User: Which surface of the target does this minibinder cover? The target is a CspA family cold shock protein from Rhodobacterales.

Target: MMDGIVLWVDAESDKAMIWCSDHGDLAYVSSAEALVGTTTMPEVGTMVSIKTRIVNGIRFCYQLTPLQRNAAPELAQALRNIAAA

Starting binder: SLYKFLIDKLIEYADKLLKSPKVRKKFIKILRKVKKDPKKFTKETFEELIDIVKKEGKEDGLLSEDQIDMMTAALMAAASLSPEIRKEYFPNQ

Predicted starting complex, target first:
């Protein structure tokens, strides 16, 4: 179990990518089944607690618990600016 | 910095996942250029890198949907991330 920051979300497909505190591989959420304590995908910049396993070279996040919304507001704004352009 | 870390991860992923040697070399060359000079990571360069990932993955079946999404997310984060921002939000390790 470790901490992370949500880097990317596609709410339509229930997918997300997490920047992990161990500075290793990114953690990938492939479905909403990973969510704990919420039914909606967290926003970019949310601090989360995660449980991961590596399958076929991908670090999958199988349990994601939001800890703090808007924990990285500058990152979230920068990512939104790219998406809007 | 997080920016350089993401660029290094993208290079690592490209080396492992892009099967066409010509495409792989082009992708990595662009990544090395923008790692050295972050101001060269423009919208146009970002779109070029995204197009490479999508073409190799979907049209040629060389990347899984998860791998495309992972590389896309890393590219998006790297394009906009100031190296100094992550120092303030770095979780305890």
């Amino acid at each position: 179990m470790m901490d992370g920051i949500v880097l990317w979300v596609d709410a339509e497909s229930d997918k997300a990518m997490i920047w992990c505190s161990d500075h290793g591989d990114l953690a990938y959420v492939s479905s909403a089944e990973a969510l704990v304590g919420t039914t909606t995908m967290p926003e970019v910049g949310t601090m989360v607690s995660i449980k991961t396993r590596i399958v076929n070279g991908i670090r999958f996040c199988y349990q994601l618990t939001p800890l703090q919304r808007n924990a990285a507001p500058e990152l979230a704004q920068a990512l939104r600016n790219i998406a809007a352009a | 910095s997080l920016y350089k870390f993401l660029i290094d991860k993208l290079i690592e992923y490209a080396d492992k996942l892009l099967k066409s040697p010509k495409v792989r070399k082009k992708f990595i060359k662009i990544l090395r250029k923008v790692k050295k000079d972050p101001k060269k990571f423009t919208k146009e360069t970002f779109e070029e890198l995204i197009d490479i990932v999508k073409k190799e993955g979907k049209e040629d079946g060389l990347l899984s949907e998860d791998q495309i999404d992972m590389m896309t997310a890393a590219l998006m984060a790297a394009a906009s991330l100031s190296p100094e921002i992550r120092k303030e939000y770095f979780p305890n390790q």

Model: It covers a face of strands rich in aromatic and nonpolar residues, including the target's Leu7, Trp8, Met17, Trp19, Tyr28, Ile58 and Phe60, along with neighbouring loops. Binder helices 1 and 4 make the contacts. Every structure and outcome here is computed, and none is measured.

User: What does mutating binder alanine 77 to glycine do?

Model: Predicted affinity falls. Ala77, in helix 4, rests against target Leu7, and with glycine the binder cannot be reliably placed. Losing the methyl group probably costs both packing and helix stability. The starting binder remains the working design.

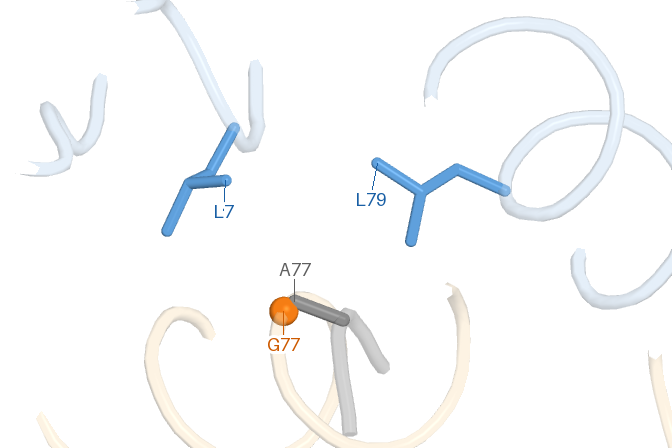
Binder alanine 77 to glycine is overlaid on the earlier pose, with the old side chain gray, the new residue orange, and target Leu7 and Leu79 blue. Dashes in these pictures mark polar contacts in a single prediction; the text counts only contacts that most of the models share.

User: And aspartate 69 to tryptophan?

Model: Predicted affinity holds about level, so the mutation is not kept. In helix 4, Asp69 touches target Lys15 and hydrogen-bonds to Tyr28. Tryptophan loses that bond but also reaches target Trp8 and Ser13, perhaps an even trade.

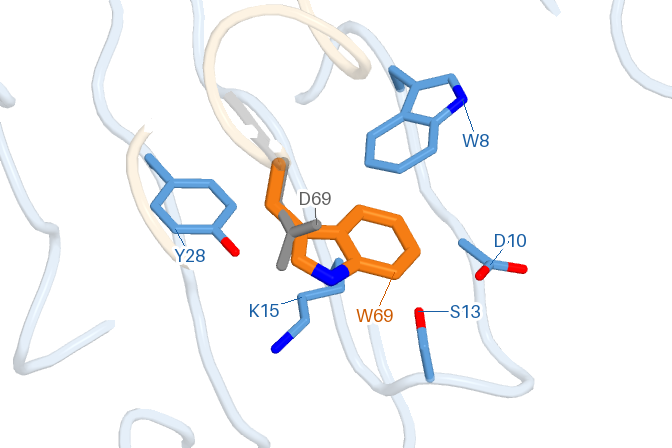
Aspartate 69 to tryptophan appears in the new pose with target Trp8, Ser13, Lys15 and Tyr28.

User: What about tyrosine 13 to serine, aspartate 66 to isoleucine and alanine 74 to isoleucine together?

Model: They lower predicted affinity and are dropped. Binder Asp66 lies against target Tyr28 and Phe60, while binder Tyr13 and Ala74 graze target Leu26. The new design has no dependable pose, and no single mutation can be blamed.

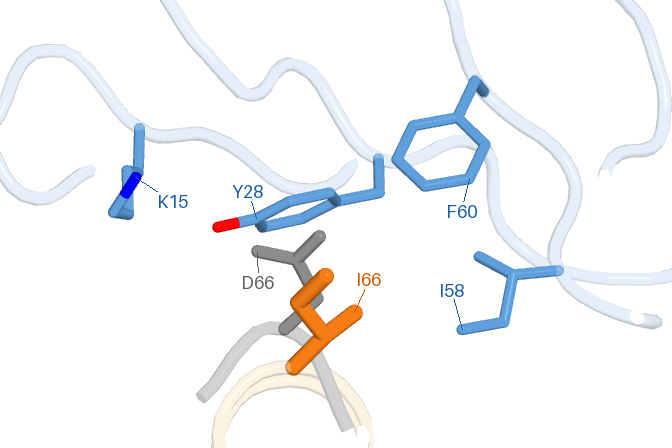
Aspartate 66 to isoleucine is shown with target Lys15, Tyr28, Ile58 and Phe60.

User: Phenylalanine 5 to tyrosine, in helix 1?

Model: There is little change in predicted affinity, and the working design stands. Phenylalanine leans on target His23. Tyrosine instead meets target Leu26 and hydrogen-bonds to the Gly24 backbone, apparently an equivalent arrangement.

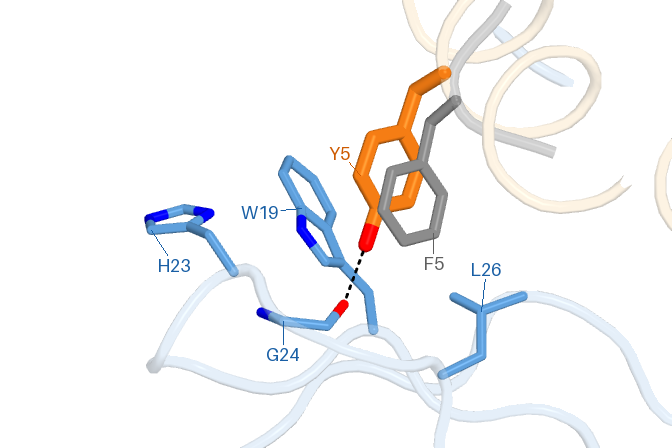
Phenylalanine 5 to tyrosine appears in the new pose with target Trp19, His23, Gly24 and Leu26.

User: How does leucine 2 to glutamate fare?

Model: Predicted affinity is about the same, so leucine stays. Both side chains contact target Trp19 from the start of helix 1. Glutamate's methylene groups may stand in for leucine against the ring.

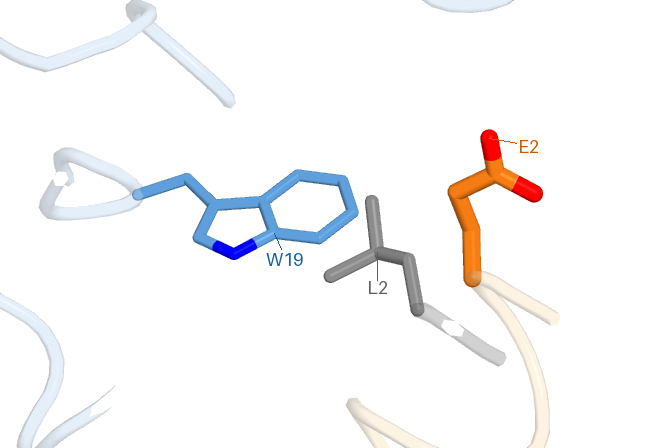
Leucine 2 to glutamate is drawn beside target Trp19.

User: What of aspartate 66 to asparagine, alanine 74 to leucine and serine 80 to tryptophan?

Model: Predicted affinity falls, and none is kept. The original helix 4 residues meet target Tyr28 and Phe60, brush Leu26, and touch Ile82, respectively. The added bulk or lost charge could matter, but the new pose is too uncertain to tell.

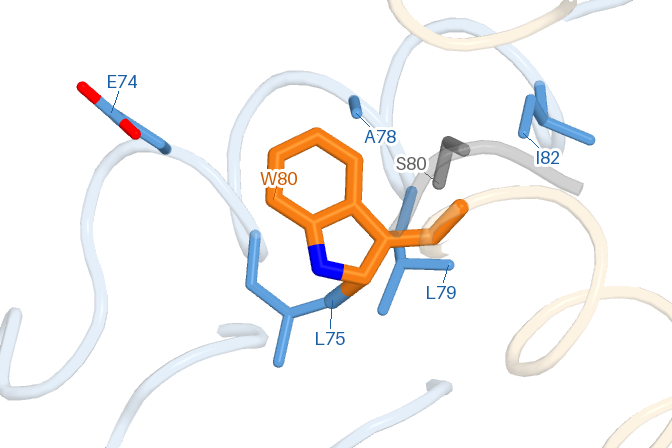
Serine 80 to tryptophan is shown with target Leu75, Leu79 and Ile82.

User: And arginine 86 to valine, in helix 5?

Model: It leaves predicted affinity essentially unchanged and is not adopted. Arginine has no consistent partner on the target. Valine gains a nonpolar contact with target Ile82, which seems to add little.

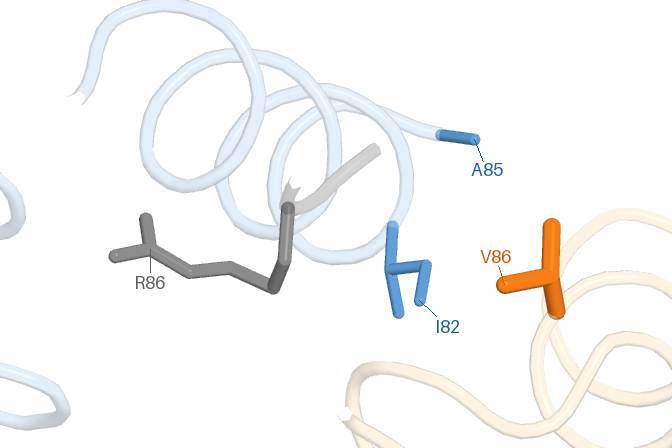
Arginine 86 to valine appears in the new pose with target Ile82 and Ala85.

User: Aspartate 66 to leucine, glutamine 67 to methionine and methionine 76 to isoleucine?

Model: This design falls in predicted affinity and is set aside. Binder Asp66 contacts target Tyr28 and Phe60, Gln67 meets target Ile58, and Met76 lies on target Trp8. No trustworthy pose emerges afterwards. All three designs replacing Asp66 lose ground, which suggests it matters, though each includes other mutations.

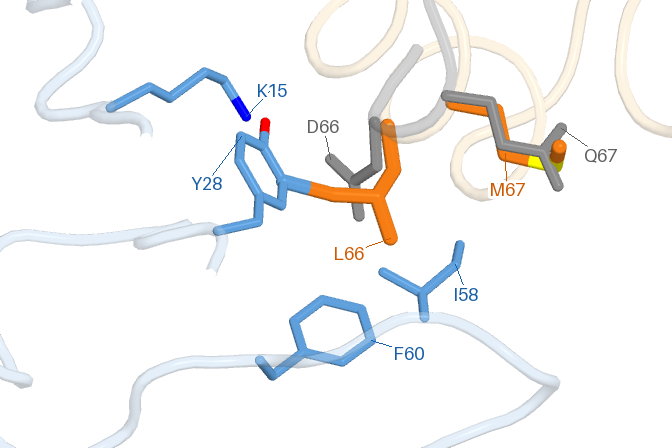
Aspartate 66 to leucine and glutamine 67 to methionine are drawn with target Tyr28, Ile58 and Phe60.

User: What does tyrosine 89 to asparagine do?

Model: Predicted affinity rises, and this becomes the working design. Tyr89, in helix 5, makes no lasting target contact, and asparagine only grazes target Ile82. The contacts do not explain the gain.

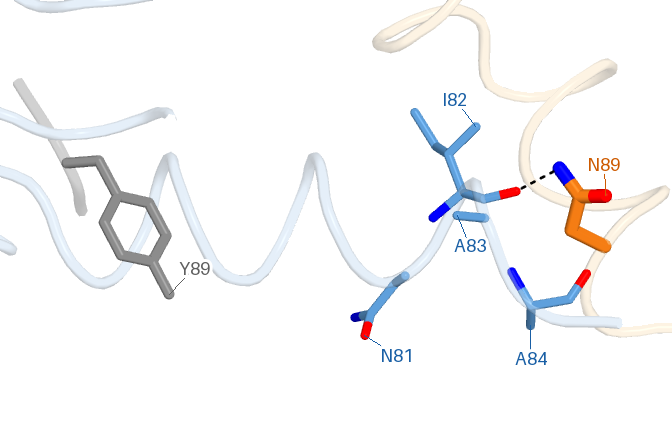
Tyrosine 89 to asparagine appears in the new pose with target Asn81, Ile82, Ala83 and Ala84.

User: And methionine 70 to phenylalanine?

Model: Predicted affinity rises sharply, so the mutation is carried forward. Both residues sit against target Met17, Tyr28 and Ile58 from helix 4, but a rigid aromatic ring probably fills this nonpolar patch better than a flexible chain. Binder Leu6 also gains contact with target Leu7.

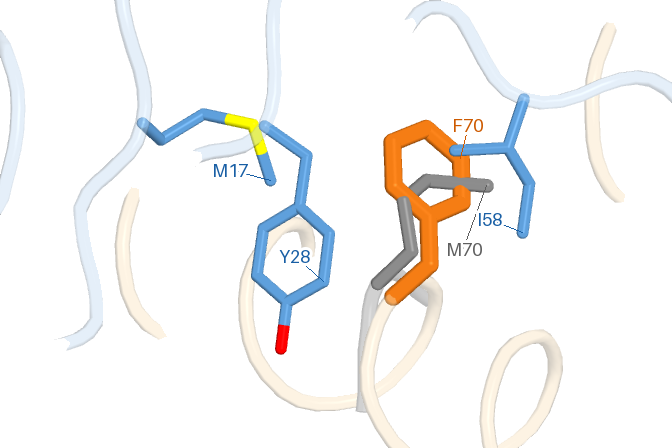
Methionine 70 to phenylalanine is shown with target Met17, Tyr28 and Ile58.

User: How about leucine 17 to alanine?

Model: Predicted affinity falls, so leucine stays. Leu17 brushes target Asn56, and alanine loses that touch. Elsewhere, helix 1 gives up contacts with target Trp19, His23 and Leu7 while gaining others with Leu79, Asn56 and Gly57. A larger side chain here may help seat the helix.

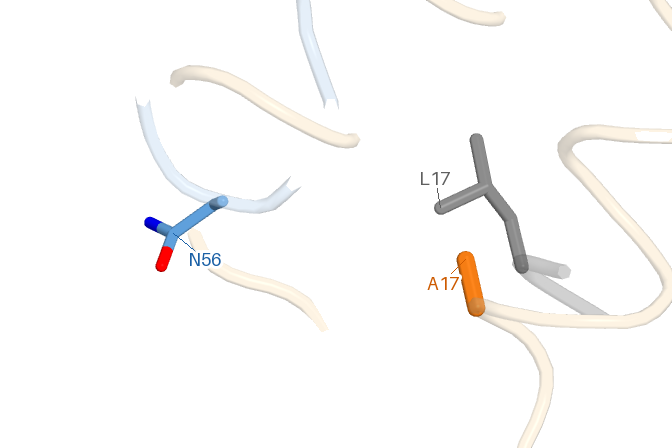
Leucine 17 to alanine is drawn beside target Asn56.

User: Serine 1 to phenylalanine?

Model: That brings a large fall in predicted affinity and is discarded. Neither residue steadily touches the target from the binder's tip, yet binder Phe5 loses target His23 and binder Leu6 loses target Leu7. The effect may be indirect.

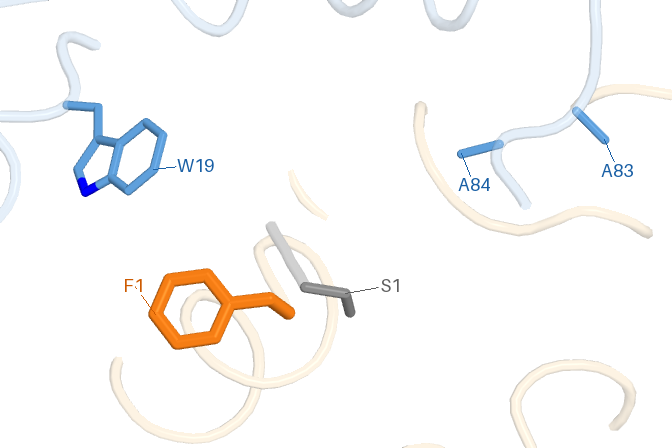
Serine 1 to phenylalanine is shown with target Trp19, Ala83 and Ala84.

User: What about serine 1 to lysine, tyrosine 13 to valine and alanine 73 to isoleucine?

Model: Predicted affinity falls steeply, and the working design stands. Its Tyr13 hydrogen-bonds to target Asp25 and the Leu26 backbone, while its Ala73 nestles against target Trp8 and Tyr28. Valine's side chain cannot make those bonds, and isoleucine may crowd the rings, but the new pose is unreliable and the causes are inseparable.

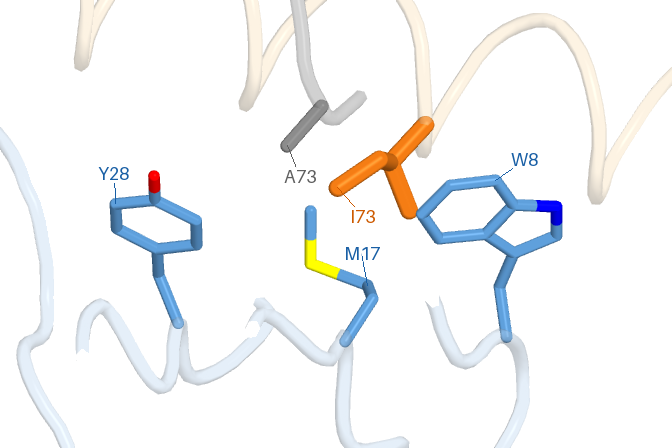
Alanine 73 to isoleucine is drawn with target Trp8, Met17 and Tyr28.

User: And alanine 77 to threonine?

Model: Predicted affinity rises, and threonine joins the working design. Alanine at this stage touches target Trp8, whereas threonine reaches both Leu7 and Trp8. Given the glycine result, a little more bulk seems useful here, even though binder Phe5 and Leu6 lose their contacts with target His23 and Leu7.

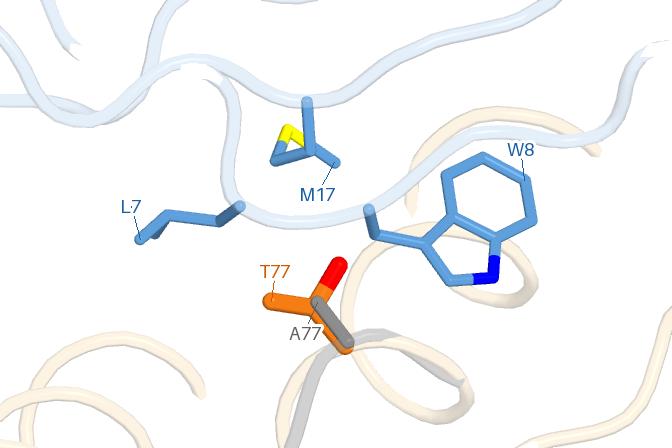
Alanine 77 to threonine is shown with target Leu7, Trp8 and Met17.

User: How does phenylalanine 70 to isoleucine fare?

Model: Predicted affinity falls a long way, so phenylalanine stays. Isoleucine still meets target Met17, Tyr28 and Ile58, but the binder shifts. Among other changes, its Tyr13 loses the bond to target Leu26 and its Ala73 leaves target Tyr28, although its Asp69 gains a salt bridge to target Lys15. Ring shape appears to matter beyond hydrophobicity.

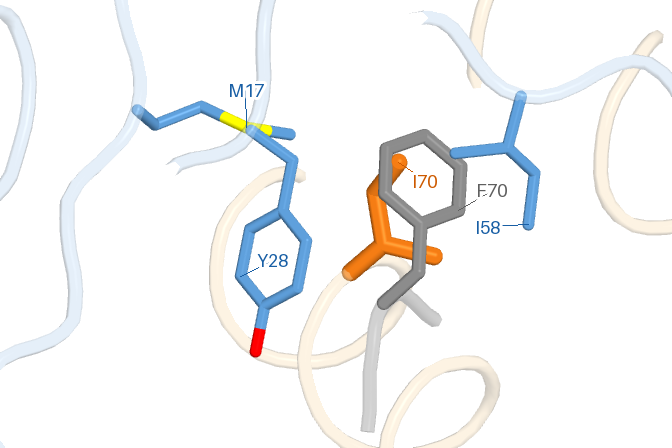
Phenylalanine 70 to isoleucine is drawn with target Met17, Tyr28 and Ile58.

User: What does serine 1 to phenylalanine do in this working design?

Model: Again predicted affinity falls heavily, and serine stays. Serine has no stable contact, phenylalanine skims target Leu79, and binder Gln67 gains contacts with target Asn56 and Ile58. These changes do not account for the loss.

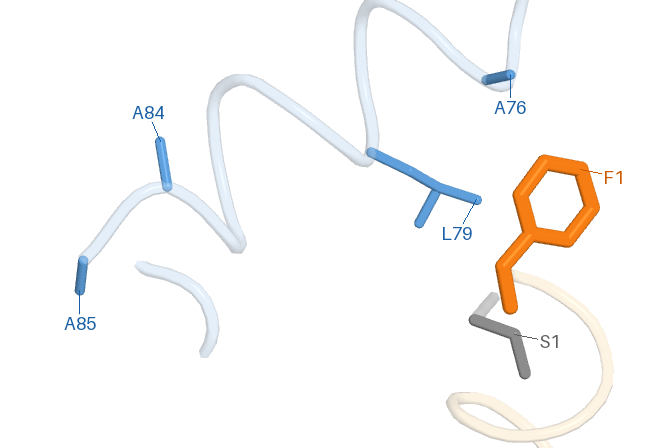
Serine 1 to phenylalanine is shown with target Ala76, Leu79, Ala84 and Ala85.

User: And leucine 17 to phenylalanine, threonine 72 to isoleucine and leucine 81 to tyrosine?

Model: Together they raise predicted affinity, and all are kept. Binder position 17 goes from brushing target Asn56 to lying against Gly57 and Ile58. Position 81 trades target Leu79 for packing and a backbone hydrogen bond at Leu7. Position 72 has no regular target contact either way.

The pose also shifts. Binder Lys16 and Gln67 bond to the backbone of target Gly57 and Asn56, binder Asp69 forms a salt bridge with target Lys15, and binder Leu2 leaves target Trp19. No one mutation can take the credit.

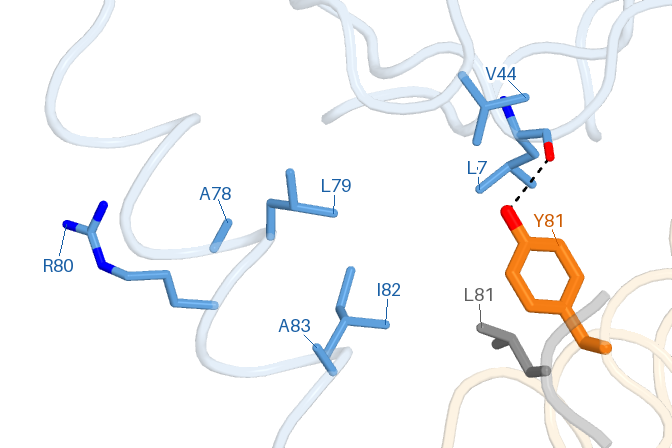
Leucine 81 to tyrosine is drawn with target Leu7, Val44, Leu79 and Ile82.

User: Which design is best overall?

Model: The one just described, whose modelled interface is confident and whose predicted affinity is far above the start. It carries Phe17, Phe70, Ile72, Thr77, Tyr81 and Asn89.

Final binder: SLYKFLIDKLIEYADKFLKSPKVRKKFIKILRKVKKDPKKFTKETFEELIDIVKKEGKEDGLLSEDQIDFMIAALMTAASYSPEIRKENFPNQ

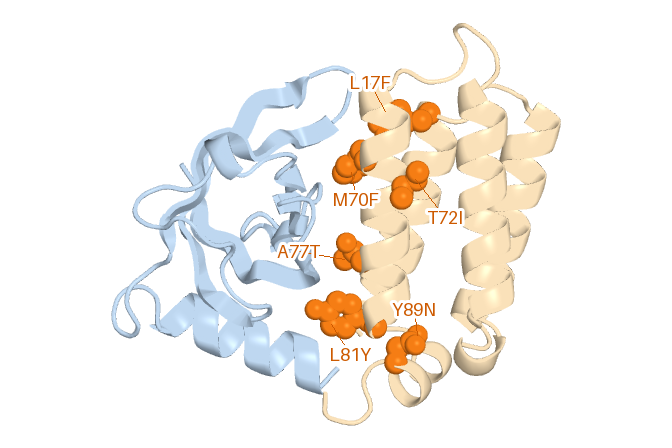
The final complex shows the target in pale blue and the binder in pale orange, with mutated side chains as orange spheres.

User: So what does this target want from a binder?

Model: The predictions favor an aromatic ring at binder position 70, against target Met17, Tyr28 and Ile58, and a modest side chain such as threonine at 77, against target Leu7 and Trp8. Aromatics at binder 17 and 81 are favored only as part of a group with Ile72, while Asn89 helps for unclear reasons.

Around that core, the best design keeps Tyr13 bonded to the target backbone, Asp69 paired with target Lys15, Asp66 on target Phe60, and Ala73 and Met76 on target Trp8. In the binder, the predictions argue against glycine at 77, isoleucine at 70, alanine at 17, phenylalanine at 1, and the tested combinations that replace Tyr13, Asp66 or Ala73.